Side-chain replacements in a minibinder against a septum formation domain protein

The site posed a problem of charge and water. It was crowded with aspartates and glutamates, which are costly to strip of solvent, and among them lay exposed backbone groups and scattered nonpolar side chains. The target was the septum formation domain protein of Knoellia sinensis, possibly just one domain of it, and the binder was a helical miniprotein of 85 residues. All structures and binding outcomes here were computed predictions, not experimental measurements.

Target sequence: MCVNLADEKNEFEVTVTDCRDAHDSEVMLRTKLSGDRTWPGDVAVEAAAEPVCLKAFESYVGIAYDESRLDWDLITTVKEDWEAGDRTIICMVFDPDAETSTEAFKGSGL

Starting binder sequence: SVAEFLEDMGRHMSKIPPDSPEFKATAKKYVAILKKVPRADIKAAGAVLSAEVFEVVDNFVDAGVLPRILRRRFKAARKEHRKAQ

Predicted structure:
Amino acid sequence: MCVNLADEKNEFEVTVTDCRDAHDSEVMLRTKLSGDRTWPGDVAVEAAAEPVCLKAFESYVGIAYDESRLDWDLITTVKEDWEAGDRTIICMVFDPDAETSTEAFKGSGL
Amino acid sequence: SVAEFLEDMGRHMSKIPPDSPEFKATAKKYVAILKKVPRADIKAAGAVLSAEVFEVVDNFVDAGVLPRILRRRFKAARKEHRKAQ
Repeated sequence: MCVNLADEKNEFEVTVTDCRDAHDSEVMLRTKLSGDRTWPGDVAVEAAAEPVCLKAFESYVGIAYDESRLDWDLITTVKEDWEAGDRTIICMVFDPDAETSTEAFKGSGL
Repeated sequence: SVAEFLEDMGRHMSKIPPDSPEFKATAKKYVAILKKVPRADIKAAGAVLSAEVFEVVDNFVDAGVLPRILRRRFKAARKEHRKAQ
């Protein structure tokens, strides 16, 4: 599933696109993190998500993250939703050398 | 150079408590400048940057002042940093 993220102020909203159309992100995995409901801060959430998202990266892209030219990112729920019990994360792959892509990265080995 | 600029930023911001209003205000000024720096220059600088710069960038993230486009560019720089270690 390929997506475009909203502007800088509303980065948590996404628009689903055809992967042949310009997109800035491609979803690899949607999952939930374990832990208590206290919002730990964005850096701590990313650190907790990293092992999960990098495992998903290897399965999804077909090459280990450290060998790939692609990079990963995530979307979380906002603090209020997280503290209400929604610890959803979305792991994404993107091309760090371009603003957008017009191809899917699933199974690409890039 | 971009690497020298980022090191100067790192030293400057490391002296400001990251949970202070001064940190947030000063960080926003750096963010405005960094949006104009070519992404390839930020990525390439990663190979030579000190860990202090990345700690400051993490504090920008947690202060809510680092837009996703810059966060992605510093993630690429951090990947270059790891390769150089």

In the starting model, the binder's third helix faced the target's loop around Asp97, its fourth lay against the target's Val43, and its fifth ran across the strand holding the target's Asp71 to Leu74. Each variant carried one replacement and was compared with the parent sequence, the best design up to that point.

D58K, in the binder's fourth helix, was strongly disfavored by the calculation. Asp58 had rested against the target's Val43, and with lysine no reliable bound arrangement emerged. A positive charge might seem suited to an acidic target, but the partner here was a nonpolar side chain that offered it no salt bridge.

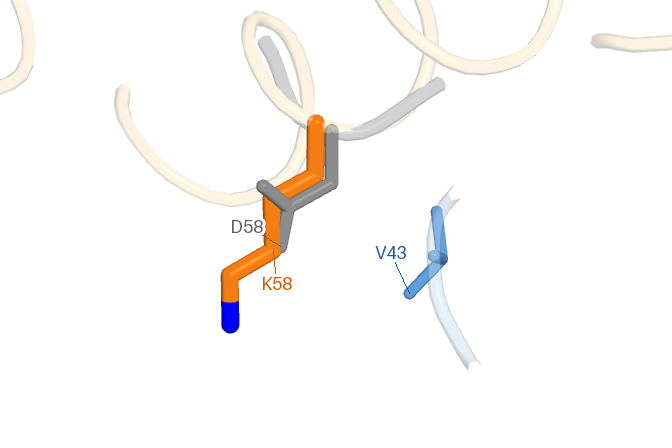
D58K beside the target's Val43, with the old side chain in gray, the new one in orange and target residues in blue. Here and below, any dashes link polar atoms that lie close in one sampled model; the discussion ignores those that don't recur across predictions.

With K75Y, in the fifth helix, predicted binding was much weaker. Lys75 had formed a salt bridge with the target's Glu46, lain against its Asp71 and Trp72, and hydrogen-bonded to the Trp72 backbone. The tyrosine variant could not be placed with confidence, probably because a rigid, neutral ring could not stand in for a flexible cation among these acids.

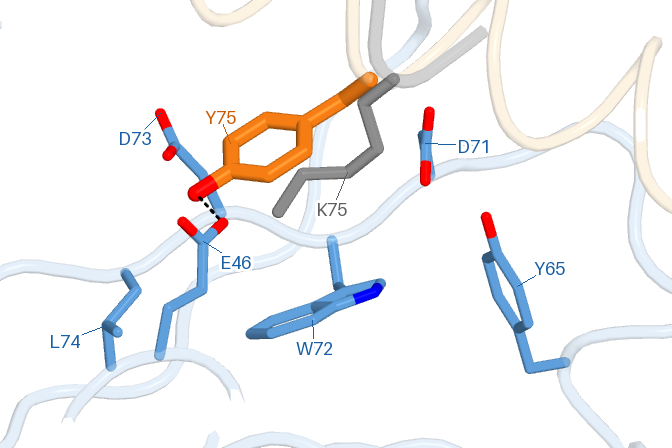
K75Y with the target's Glu46, Tyr65 and Asp71 to Leu74.

K75R, at the same position, outperformed the parent sequence in silico. Arginine preserved the lysine's contacts and also reached the target's Asp73, lying against it and forming a salt bridge. The binder's Arg71 gained a salt bridge to the target's Glu46 as well. The broad guanidinium group, which can donate hydrogen bonds in several directions, seemed well suited to spanning separate carboxylates. This variant became the parent sequence.

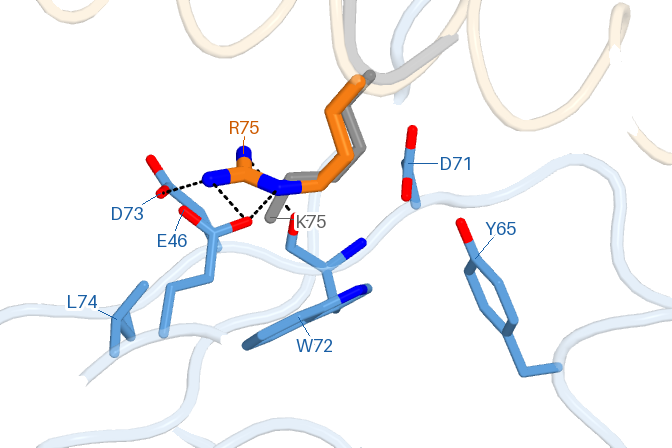
K75R with the target's Glu46, Tyr65 and Asp71 to Leu74.

Computed binding went down sharply with R82Q, near the end of the fifth helix. Arg82 had paired with the target's Asp66 in the starting model, but in the current parent it only grazed the target's Tyr65. The glutamine variant had no dependable binding mode. So light a contact did not explain the loss, although longer-range attraction to the acidic surface may have mattered.

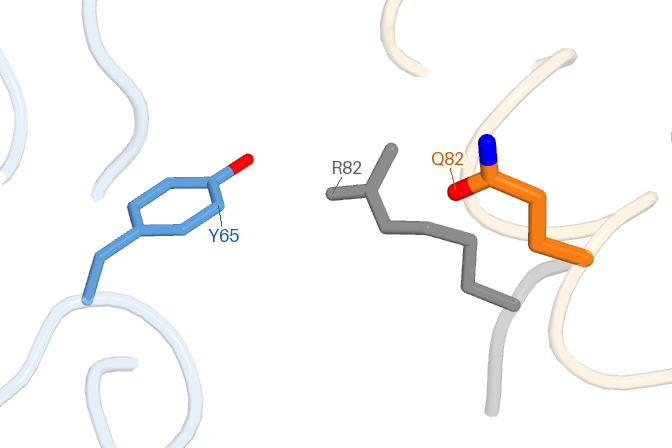
R82Q near the target's Tyr65.

K79I, a turn earlier in that helix, was expected to hurt considerably. Lys79 had hydrogen-bonded to the backbone of the target's Tyr65, Ser68 and Leu70, whereas isoleucine retained only the nonpolar contact with Tyr65. The binder's Arg39 and Lys43 also lost their salt bridges to the target's Glu99 and Asp97. New contacts, from Arg82 to the target's Glu50 and from Arg39 to its Pro96, did not compensate. The lysine's ammonium group appeared to be an anchor among backbone carbonyls, a role no hydrocarbon can fill.

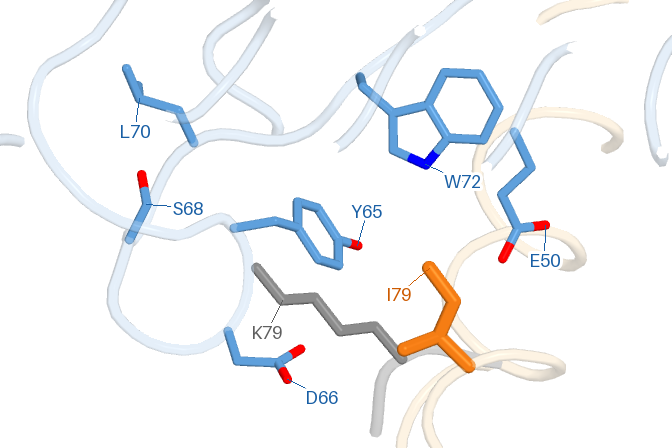
K79I with the target's Glu50, Tyr65, Asp66, Ser68, Leu70 and Trp72.

D62W, in the fourth helix, underperformed badly in silico. Asp62 had sat close to the like charge of the target's Asp42, but it had also touched the target's Val43 and hydrogen-bonded to the backbone of both residues. Tryptophan removed the repulsion, yet gave no credible complex. A carboxylate can accept hydrogen bonds from backbone amides, and losing these while adding a bulky ring probably outweighed any relief.

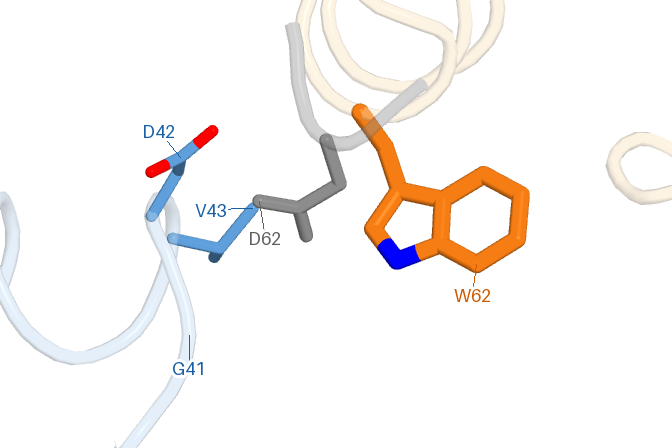
D62W beside the target's Gly41, Asp42 and Val43.

V48G, in the third helix, left predicted binding essentially unchanged. Neither valine nor glycine made a lasting contact with the target, which fitted the neutral result. The binder's Arg39 lost some packing against the target's Asp97 and Glu99 at no evident cost. The replacement was not carried forward.

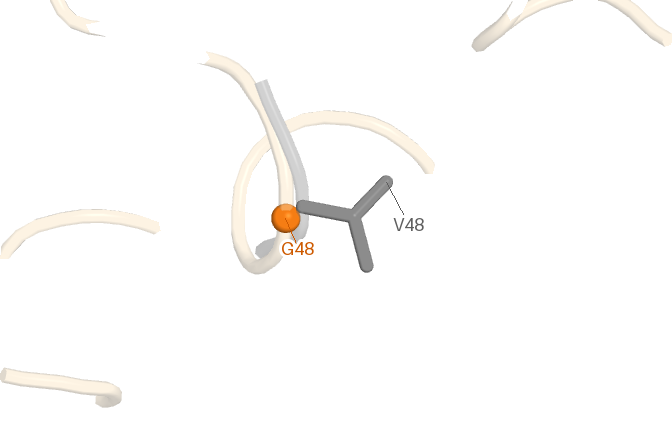
V48G, with no target residue close enough to be drawn.

For D58I, predicted binding was far weaker. Isoleucine might have seemed a natural neighbor for the target's Val43, but the model no longer settled on a bound position. Since lysine had fared similarly, the aspartate's short reach or negative charge may have been important. Its contact with Val43 alone did not account for either result.

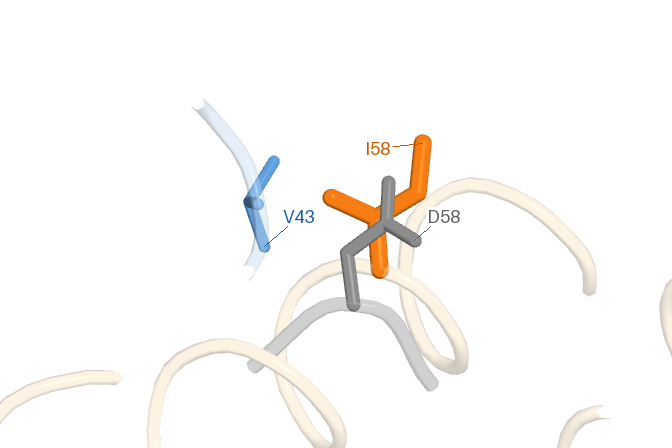
D58I beside the target's Val43.

The calculation heavily disfavored A76F, in the fifth helix. Ala76 had just brushed the target's Asp71 and Pro96, and the phenylalanine variant yielded no trustworthy complex. The likeliest reading was that a ring had too little room here and kept the helix from seating against the target.

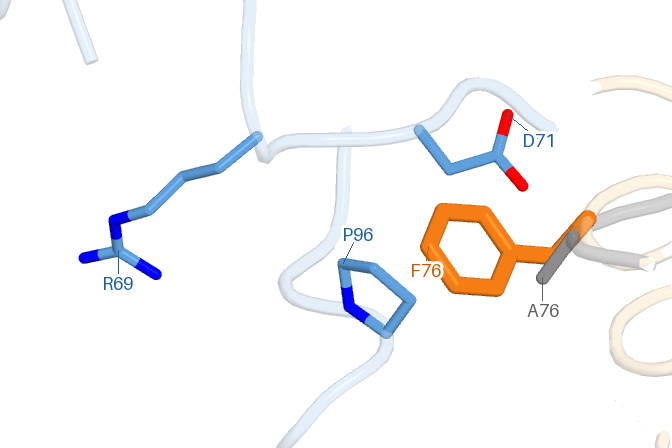
A76F with the target's Arg69, Asp71 and Pro96.

P67A, in the loop before the fifth helix, sent computed binding steeply down. Pro67 had leaned on the target's Glu8, and with alanine the binder's placement became uncertain. Proline restricts the backbone, so it may also have helped to set the start of the helix that carried much of the interface.

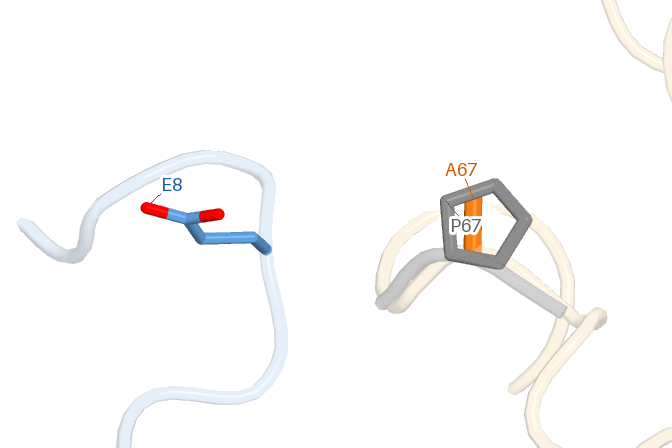
P67A next to the target's Glu8.

V61S, in the fourth helix, was expected to hurt a great deal. Val61 had nestled against the target's Val43, while serine made only glancing contact with that residue and the target's Asp42. The binder's Asp62 no longer lay close to Asp42, and its Arg39 lost packing against the target's Asp97 and Glu99. A small polar side chain apparently could not maintain the hydrophobic contact that positioned this helix.

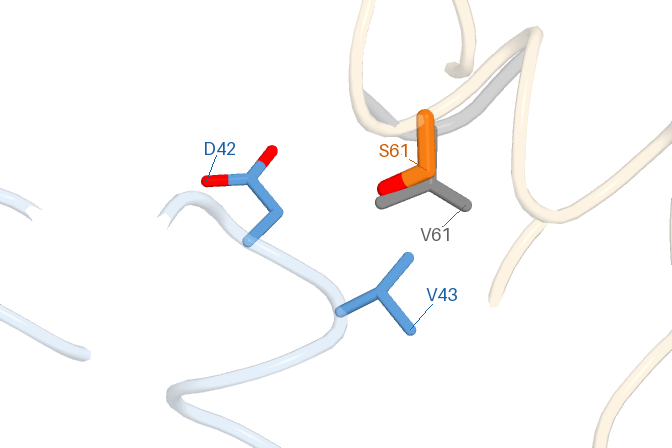
V61S with the target's Asp42 and Val43.

Predicted binding was also much weaker with R68I, early in the fifth helix. Arg68 had lain along the target's Leu5, paired with its Asp73 and hydrogen-bonded to the backbone of its Leu74. No convincing bound structure was found with isoleucine. Despite the nonpolar neighbors, the position seemed to need both parts of arginine, the greasy stem and the charged tip.

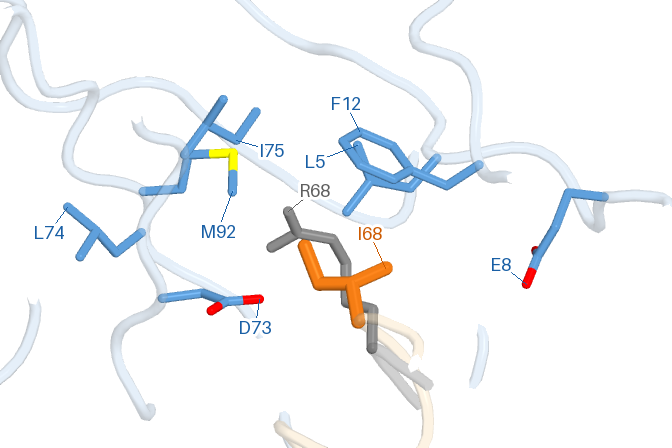
R68I among the target's Leu5, Glu8, Phe12, Asp73, Leu74, Ile75 and Met92.

V61K underperformed the parent sequence by a wide margin in silico. Lysine stayed against the target's Val43, touched its Asp42 and even formed a salt bridge with its Glu46. However, the binder's Arg68 lost its hydrogen bond to the target's Leu74 backbone, and Arg39 lost packing against the target's Glu99. Together with the serine result, this suggested that a compact nonpolar fit mattered more here than an added ion pair.

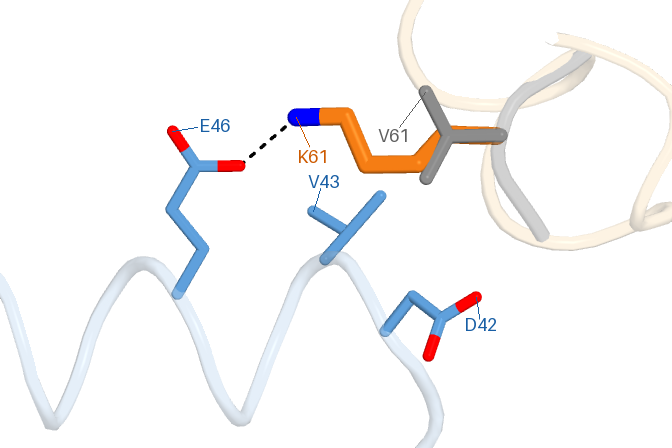
V61K with the target's Asp42, Val43 and Glu46.

With R71K, in the fifth helix, computed binding went down. Lysine kept the salt bridge that Arg71 had made with the target's Glu46, so the contacts offered no clear explanation. Arginine's longer reach and wider hydrogen-bonding face may have made the better pairing.

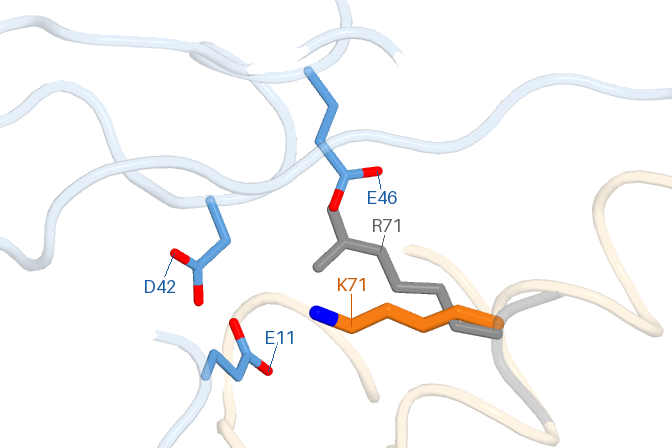
R71K with the target's Glu11, Asp42 and Glu46.

R39M, in the third helix, was strongly disfavored by the calculation. Arg39 had stretched along the target's Asp97, Ala98 and Glu99, forming a salt bridge with the last. Methionine gave these up and touched the target's Pro96 instead. A long, flexible side chain without the charge seemed insufficient to hold this acidic loop.

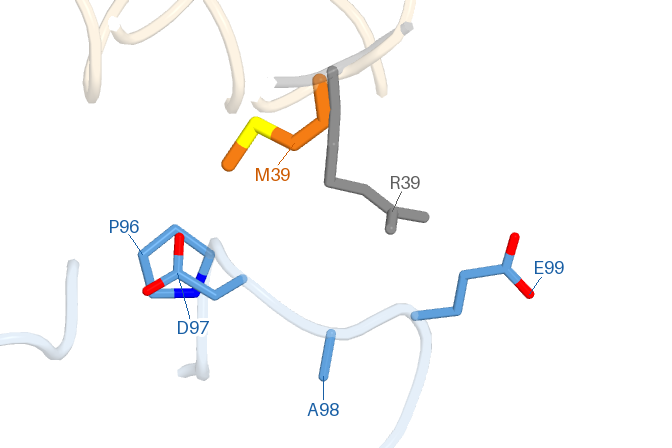
R39M beside the target's Pro96, Asp97, Ala98 and Glu99.

R71E made predicted binding far weaker. It put a carboxylate where the binder's arginine had paired with the target's Glu46, and no well-defined complex remained. Repulsion was the probable cause, consistent with the order at this position: arginine, then lysine, then glutamate well behind.

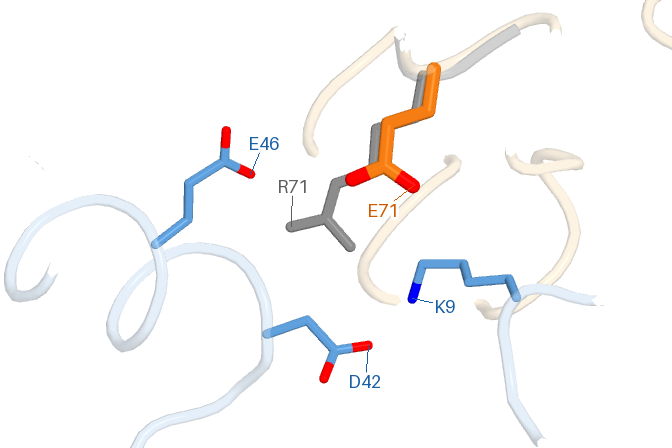
R71E with the target's Lys9, Asp42 and Glu46.

I69K, in the fifth helix, was expected to help. Ile69 had made no persistent contact with the target, whereas lysine reached the target's Glu99 and formed a salt bridge. The gain plausibly came from adding a complementary charge without giving up an existing contact. This variant, which retained K75R, became the parent sequence.

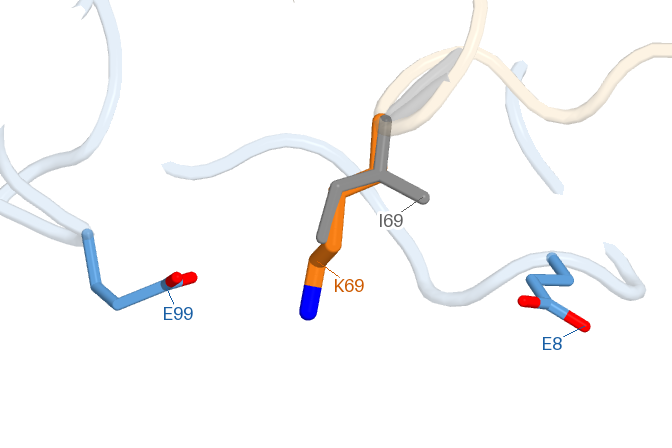
I69K with the target's Glu8 and Glu99.

R73N, a turn further along, underperformed that new parent in silico. Arg73 had formed a salt bridge with the target's Glu99, while the shorter, neutral asparagine made no stable contact. The binder's Arg39 also shifted from the target's Asp97, Ala98 and Glu99 toward its Asp71 and Pro96, and the binder's Lys35 paired with the target's Glu11. The weakened hold on the Glu99 loop was the likely cost, even with Lys69 present.

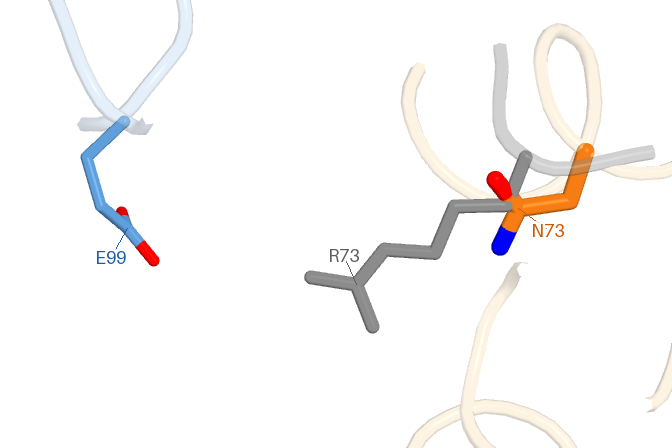
R73N near the target's Glu99.

The best design overall carried K75R and I69K. Its predicted binding was much stronger than that of the starting design, and its interface was modelled with confidence.

Final binder sequence: SVAEFLEDMGRHMSKIPPDSPEFKATAKKYVAILKKVPRADIKAAGAVLSAEVFEVVDNFVDAGVLPRKLRRRFRAARKEHRKAQ

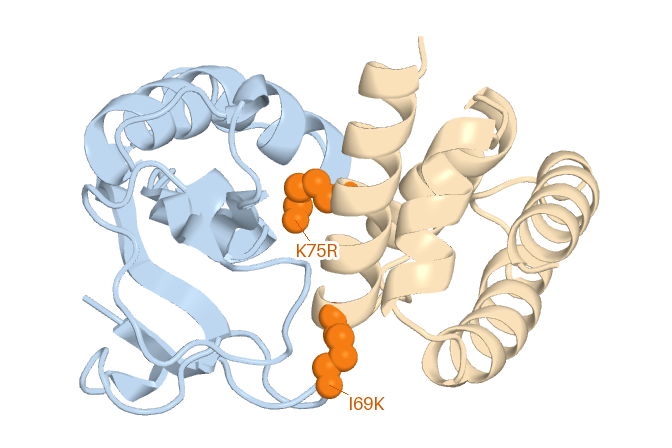
The final complex, with the target in pale blue, the binder in pale orange and the side chains that differ from the start as orange spheres.

The predictions favored a binder whose fifth helix presented long, positive side chains to specific acceptors. Arginine was preferred to lysine at binder positions 71 and 75, facing the target's Glu46 and, for Arg75, also its Asp73. The binder's Arg68 and Lys79 tied into the target's backbone, while Arg39, Lys69 and Arg73 converged on the target's Glu99. Arg82 was favored over glutamine despite its light contact. The binder's Arg72 engaged the target's Asp24, Ser25, Asp73 and Phe94, and its Lys35 and Lys43 paired with the target's Glu8 and Asp97, but these positions were never varied.

Positive charge was not favored everywhere. Around the target's Val43, the predictions preferred a compact, nonpolar valine at binder position 61, flanked by Asp58 and the backbone-binding Asp62. They also favored keeping proline at position 67 and a small side chain at 76. The changes to avoid were bulky rings at 62, 75 or 76, neutral or acidic replacements for the interface cations, and new charges that displaced a working contact.